# Mutating a nanobody against V-type ATP synthase subunit F

The target is V-type ATP synthase subunit F from a Thermoprotei archaeon.

Target sequence: MLVDMLASLAGKFKNKLYSIMAGGILKVVFIGDKDTVTAFRLIGIEGIVVNSPSEMESRLSEVIRERKDVGLILLSDYYATDLMERINELRLKFAIPAITIVPSRRSRGEFKVDYKEVIKSALGLKV

Starting nanobody, numbered sequentially: QVQLQESGGGLVQAGGSLRLSCAASGSTSRIALMGWYRQAPGKEREFVATILSNGVIVYADSVKGRFTISRDNAKNTVYLQMNSLKPEDTAVYYCAVAKMRTFGLLDKDEYWGQGTQVTVSS

Co-folded model of the target and the binder:
Amino acid sequence: MLVDMLASLAGKFKNKLYSIMAGGILKVVFIGDKDTVTAFRLIGIEGIVVNSPSEMESRLSEVIRERKDVGLILLSDYYATDLMERINELRLKFAIPAITIVPSRRSRGEFKVDYKEVIKSALGLKV
Amino acid sequence: QVQLQESGGGLVQAGGSLRLSCAASGSTSRIALMGWYRQAPGKEREFVATILSNGVIVYADSVKGRFTISRDNAKNTVYLQMNSLKPEDTAVYYCAVAKMRTFGLLDKDEYWGQGTQVTVSS
């Protein structure tokens, strides 16, 4: 399910937005739980640790307002499911940055998530 | 669903200037980028310039310093000011728009104008 959503995003980014992101002009930022932030930081993705849905909303709004160098925000599903109405409001208001919800290391123990592949798919990069 | 109307092309002497305009109409919400591509006869379409909805601007190296892209958000119109024109700038110039869809519908819609001819004579 998440892989399917990321594959759809990768298709969108293969056009001009993909080349802008791949060229380093726009960055990816992850907002979520510490364990998942640690995973993203190991692959060179900026991470913002939050400990509650309200903190996630605050930091999400801050990044959108203050960071023009961010083209894609990734949100940990651990907190994001409590914010869906707000996330949808932001998606309607801002075409950039794109906002994508990704599985966290905390939310499910049923399958392994390859976060490097998640990012590559979200950016439209081929392996 | 997005209609693009280009204008401003024409014939100009080398060293001259021209200003292209592209107005977007129809379903213009969530436009993520607007920009310009060009195609000379027998060549592939190449990127010229784009402006993103967050204000970020990107130029092709071949036009940097000579061309300026700008956008009027209220009119959903993008402009390309072309200065110091050279014969190698001769091409059909296409306006392009890309939108982002909401709610996990991540398909990227792309829209193109029919093109406007720019001819730079020596």

All structures and changes in binding are computed, not measured.

## 1. G104T and E110D

With G104T and E110D in CDR3, predicted binding comes out far stronger than for the starting design. Gly104 has no lasting contact, whereas threonine lies against the target's Ala122, Leu123 and Gly124. The pose shifts, bringing the binder's Val56 onto target Lys68 and its Phe103 onto target Arg91 and Leu92. Position 110 makes no persistent contact with either residue, suggesting that threonine matters more, though neither mutation is tested alone. This candidate becomes the reference.

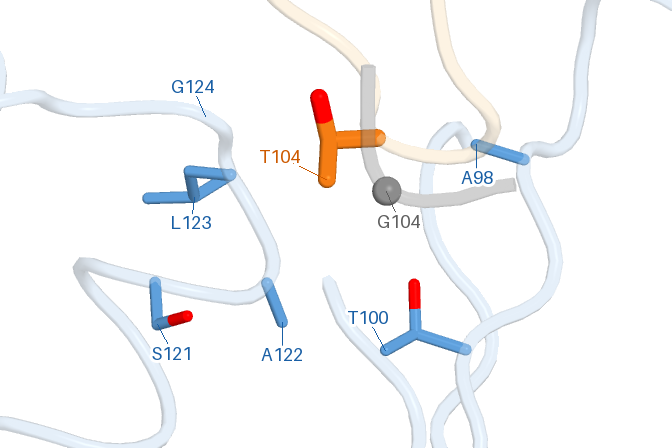
G104T (old side chain gray, new orange) by target Ala122, Leu123 and Gly124 (blue), with the old binder laid onto the new pose. Each close-up shows one of several predicted models, with close polar atoms joined by dashes; the text follows the consensus of the predictions, so the two can differ.

## 2. R30L and R101D

Owing to R30L in CDR1 and R101D in CDR3, the modelled complex weakens greatly. Leu30 rests on target Leu92 and Ala95, which arginine only grazes, and position 101 stays unengaged. Despite new contacts elsewhere, the binder's Val56, Phe103 and Leu106 lose target Lys68, Leu92 and Leu17, respectively. These losses, or the removal of two positive charges, may outweigh the gains.

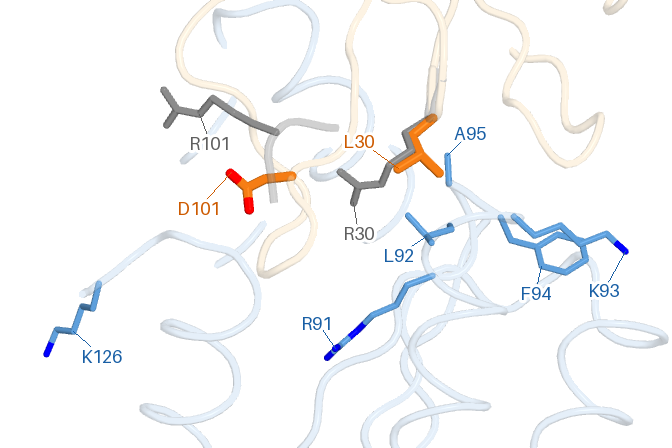
R30L and R101D, with target Arg91, Leu92 and Ala95.

## 3. K108V

Predicted affinity after K108V in CDR3 stands above that of the reference. Both side chains touch target Asn15, but the binder's Leu106 now gains a backbone hydrogen bond to that residue. The compact valine may let the loop settle closer. K108V is carried into the reference.

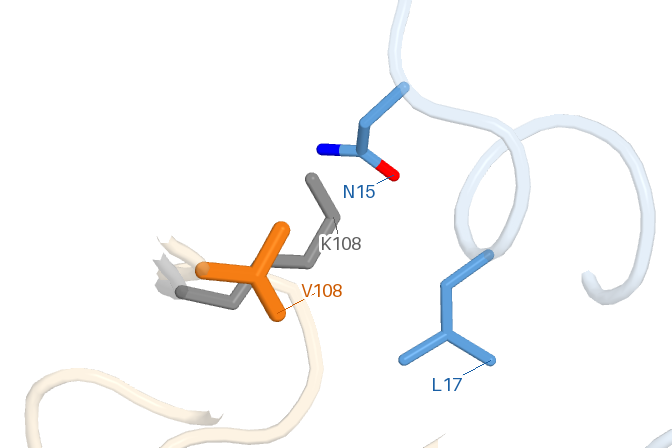
K108V beside target Asn15 and Leu17.

## 4. L106P

The complex formed by the target and the binder bearing L106P is likely much looser than with the reference. Leu106 in CDR3 covers target Leu17, Tyr18, Leu123 and Leu125, and its backbone hydrogen-bonds to Asn15 and Leu123. Proline touches only Leu123 and Gly124 and makes neither bond. Its ring lacks both leucine's reach and an amide hydrogen, which plausibly explains the loss.

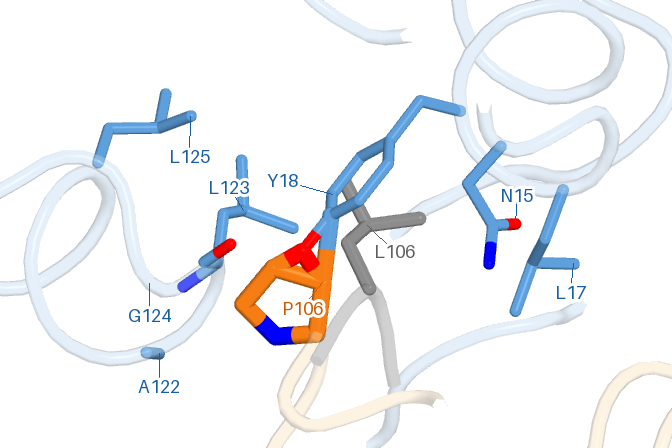
L106P among target Asn15, Leu17, Tyr18, Leu123 and Leu125.

## 5. L105I and L106D

With L105I and L106D, computed binding comes out far weaker than for the reference. Leu105 in CDR3 nests among target Leu17, Met21, Gly71, Ile96, Ala98 and Leu123. In a shifted pose, isoleucine loses Met21, Gly71 and Ile96, while Asp106 gives up leucine's hydrophobic contacts. Both form backbone hydrogen bonds to target Tyr18, apparently poor compensation for a charge on so nonpolar a surface.

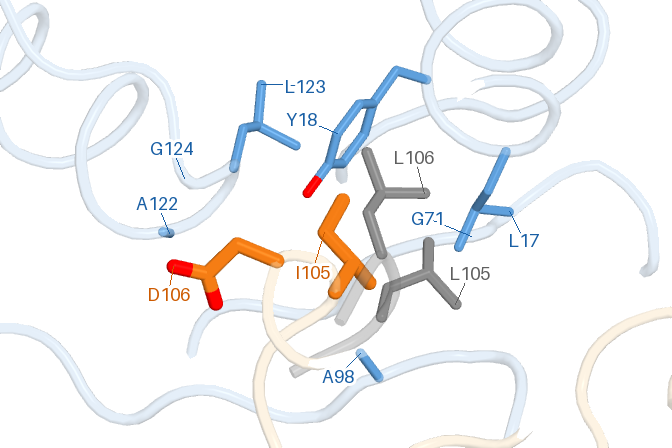
L105I and L106D, with target Leu17, Tyr18, Ala98 and Leu123.

## 6. R30P and L106A

Owing to R30P and L106A, the complex is predicted to weaken. Pro30 meets target Leu92, Phe94 and Ala95, where arginine merely brushes Ala95. Ala106 replaces leucine's contacts with a backbone hydrogen bond to target Ala122, and the binder's Leu52 and Leu105 also lose contacts. New packing on target Phe13 seems not to make up for this, although the two mutations cannot be judged separately.

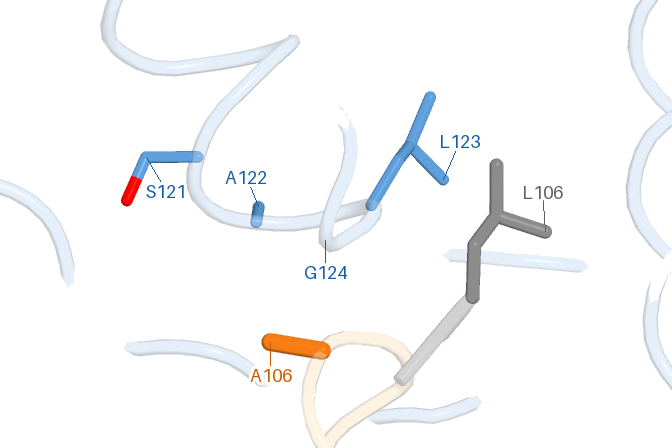
L106A near target Ala122 and Leu123, with the old binder laid onto the new pose.

## 7. N54D and M100L

Expected affinity after N54D and M100L stands far below that of the reference. Asn54 in CDR2 hydrogen-bonds to the backbone of target Lys68 and touches Ile96, while Met100 in CDR3 rests on target Ala95. Aspartate cannot donate a side-chain hydrogen bond, but the candidate has no reliable pose, so this explanation is conjecture.

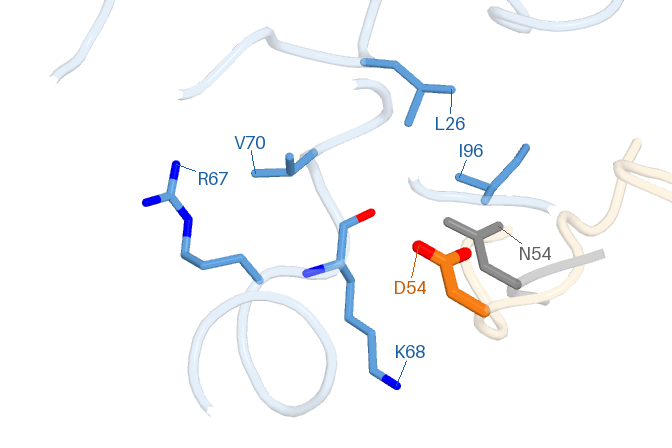
N54D, with target Lys68 and Ile96.

## 8. T50P and L105M

The complex with the binder bearing T50P and L105M is likely much looser than with the reference. Position 50 in CDR2 only skims target Ile20 in either form, and Met105 keeps all of leucine's partners except Ile96. The binder's Leu33 and Phe47 lose target Leu17 and Lys16, respectively, while other contacts form. Proline may distort the supporting strand, but a cost from methionine cannot be excluded.

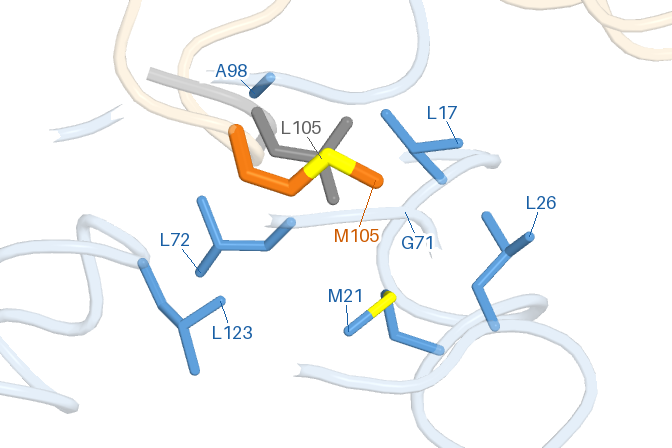
L105M among target Leu17, Met21, Ala98 and Leu123.

## 9. L106V and D107S

With L106V and D107S, modelled binding comes out far weaker than for the reference. Val106 keeps both backbone hydrogen bonds but no longer reaches target Leu17, and the binder's Leu105 loses target Gly71. Ser107 lacks aspartate's faint contact with target Leu123 and Gly124. Leucine's length may therefore matter, though the lost charge could contribute.

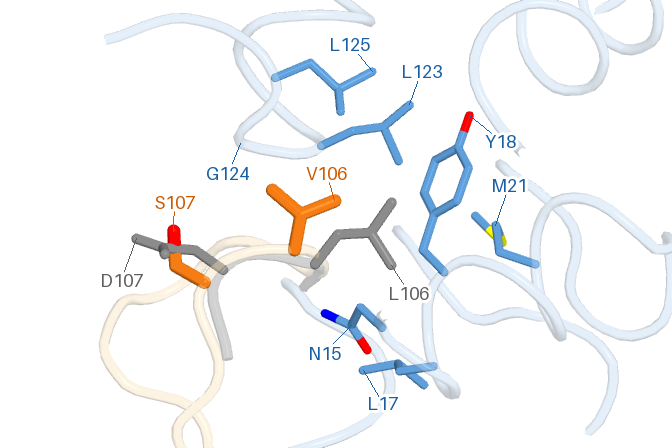
L106V and D107S, with target Asn15, Leu17, Tyr18 and Leu123.

## 10. L33R and D110T

Owing to L33R and D110T, the predicted complex weakens sharply. Leu33 in CDR1 lies against target Lys16 and Leu17; arginine keeps only Leu17, and its charge may be unwelcome near the lysine. Thr110 drops aspartate's marginal contact with target Asn15, which the binder's Val108 also loses. Either mutation could be responsible.

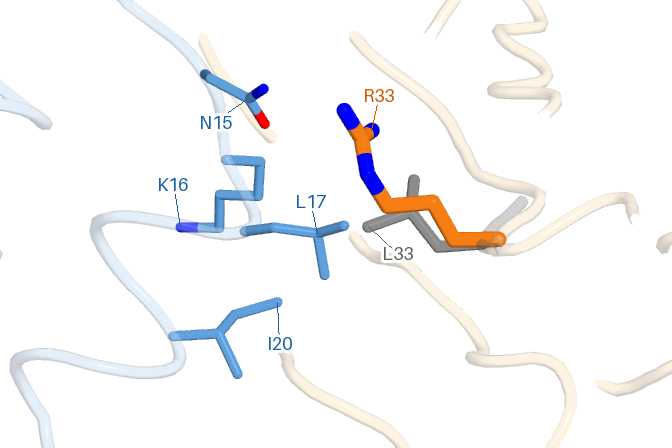
L33R beside target Lys16 and Leu17.

## 11. F103R

Computed affinity after F103R in CDR3 stands about level with that of the reference, which is retained. Phenylalanine contacts target Arg91 and Leu92. Arginine still lies along Arg91, despite their like charges, but leaves Leu92. The aromatic ring thus appears dispensable.

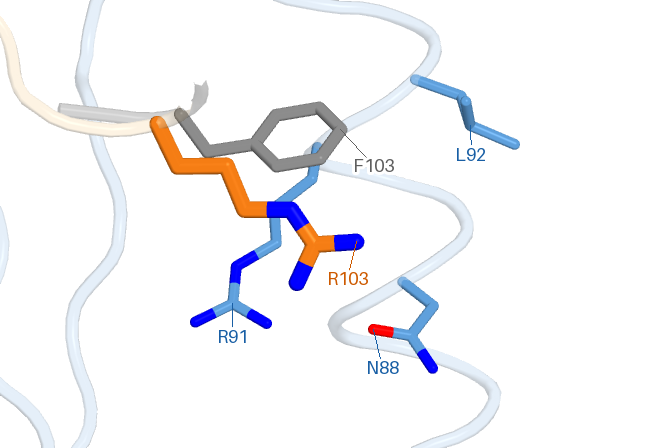
F103R beside target Arg91 and Leu92.

## 12. T104R

The complex with the binder bearing T104R is likely no different in strength from that with the reference, so threonine stays. Both residues touch target Ala122 and Gly124, suggesting that this contact depends little on side-chain length or charge.

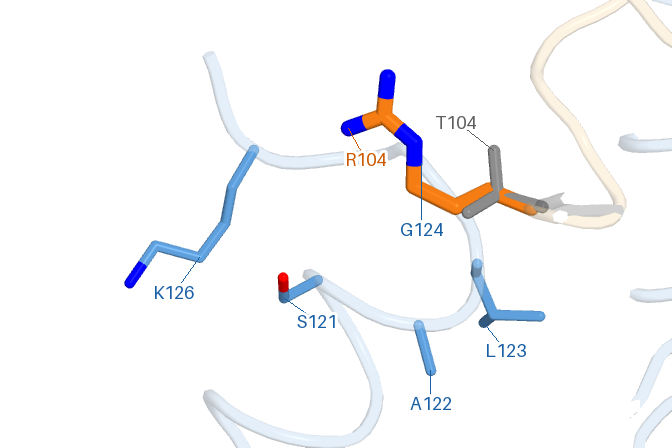
T104R beside target Ala122 and Gly124.

## 13. N54F and L106D

With N54F and L106D, predicted binding comes out far weaker than for the reference. Phenylalanine cannot reproduce the hydrogen bond from Asn54 to target Lys68, and aspartate replaces the leucine covering target Leu17, Tyr18, Leu123 and Leu125. Either could be costly, but no dependable pose emerges to show the new contacts.

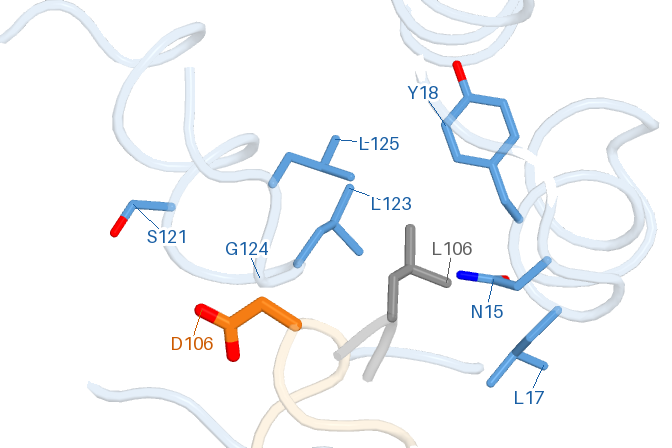
L106D near target Leu17, Tyr18 and Leu123, with the candidate laid onto the reference pose.

## 14. L52V

After L52V in CDR2, the modelled complex stays about as stable as before, and the reference stands. Leucine spans target Ile20, Leu26 and Ile96, whereas the shorter valine reaches only Ile96. The binder's Leu106 also loses its hydrogen bond to target Asn15, so that bond seems inessential. The contacts do not explain why these losses cost so little.

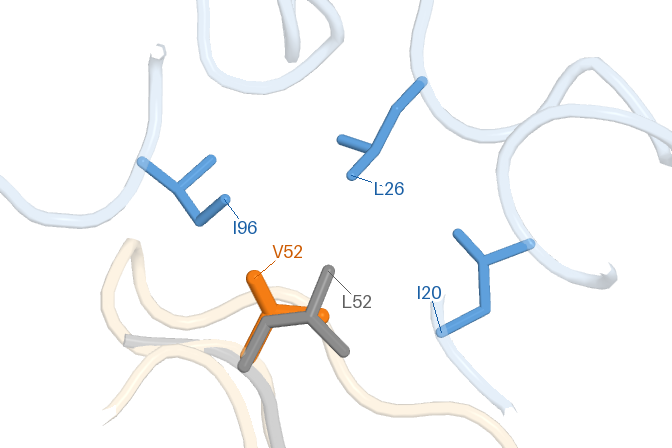
L52V, with target Ile20, Leu26 and Ile96.

## 15. S53T and F103G

Predicted affinity after S53T and F103G stands below that of the reference. Ser53 in CDR2 hydrogen-bonds to the backbone of target Ile96, which threonine only rests against. Gly103 abandons target Arg91 and Leu92 and grazes Ala98, Ile99 and Thr100. The missing bond, the lost packing or a more flexible loop could each account for the decline.

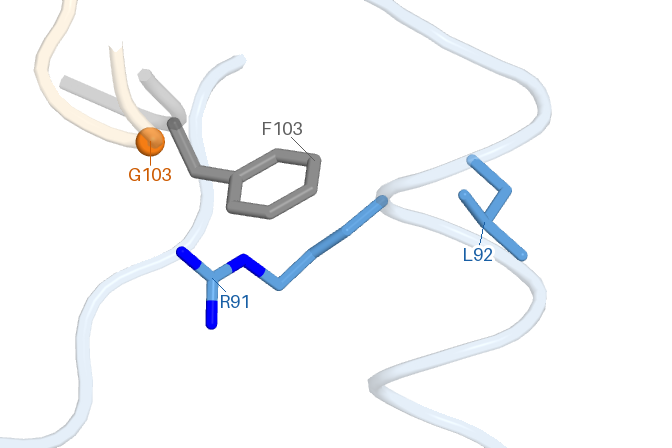
F103G, with target Arg91 and Leu92.

## What the predictions favor

The best design is candidate 3, carrying G104T, K108V and E110D. It has a confidently modelled interface and is predicted to bind far more strongly than the starting nanobody.

Final sequence: QVQLQESGGGLVQAGGSLRLSCAASGSTSRIALMGWYRQAPGKEREFVATILSNGVIVYADSVKGRFTISRDNAKNTVYLQMNSLKPEDTAVYYCAVAKMRTFTLLDVDDYWGQGTQVTVSS

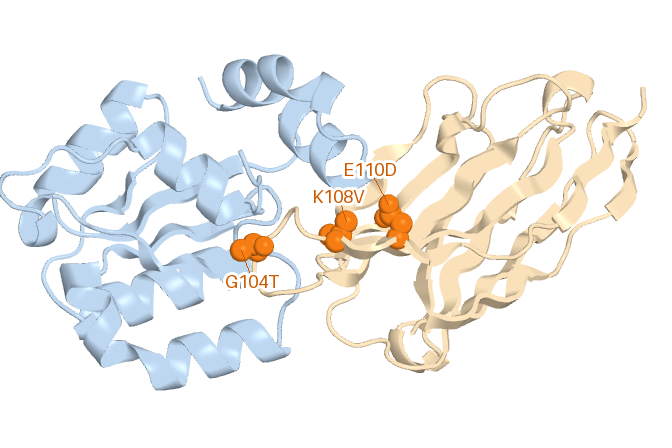
The final complex, with the target pale blue, the binder pale orange and the mutated side chains as orange spheres.

The predictions favor leucines at binder positions 105 and 106, covering the target's hydrophobic surface around Leu17, Tyr18, Met21, Ala98 and Leu123. Every candidate replacing either fares worse, though only L106P is tested alone. Nearby, threonine or arginine serves at 104, and valine is preferred to lysine at 108. Position 103 accepts phenylalanine or arginine against target Arg91.

In the binder's other loops, the models support a hydrophobic residue at 33, leucine or valine at 52, and small hydrogen-bond donors, Ser53 and Asn54, facing the target backbone at Ile96 and Lys68. The evidence for 33, 53 and 54 comes only from paired mutations.

The clearest thing to avoid is proline at binder position 106. Shorter or charged residues there, arginine at 33 and proline at 50 are also suspect, and extra packing at 30 brings no predicted gain in the combinations tried.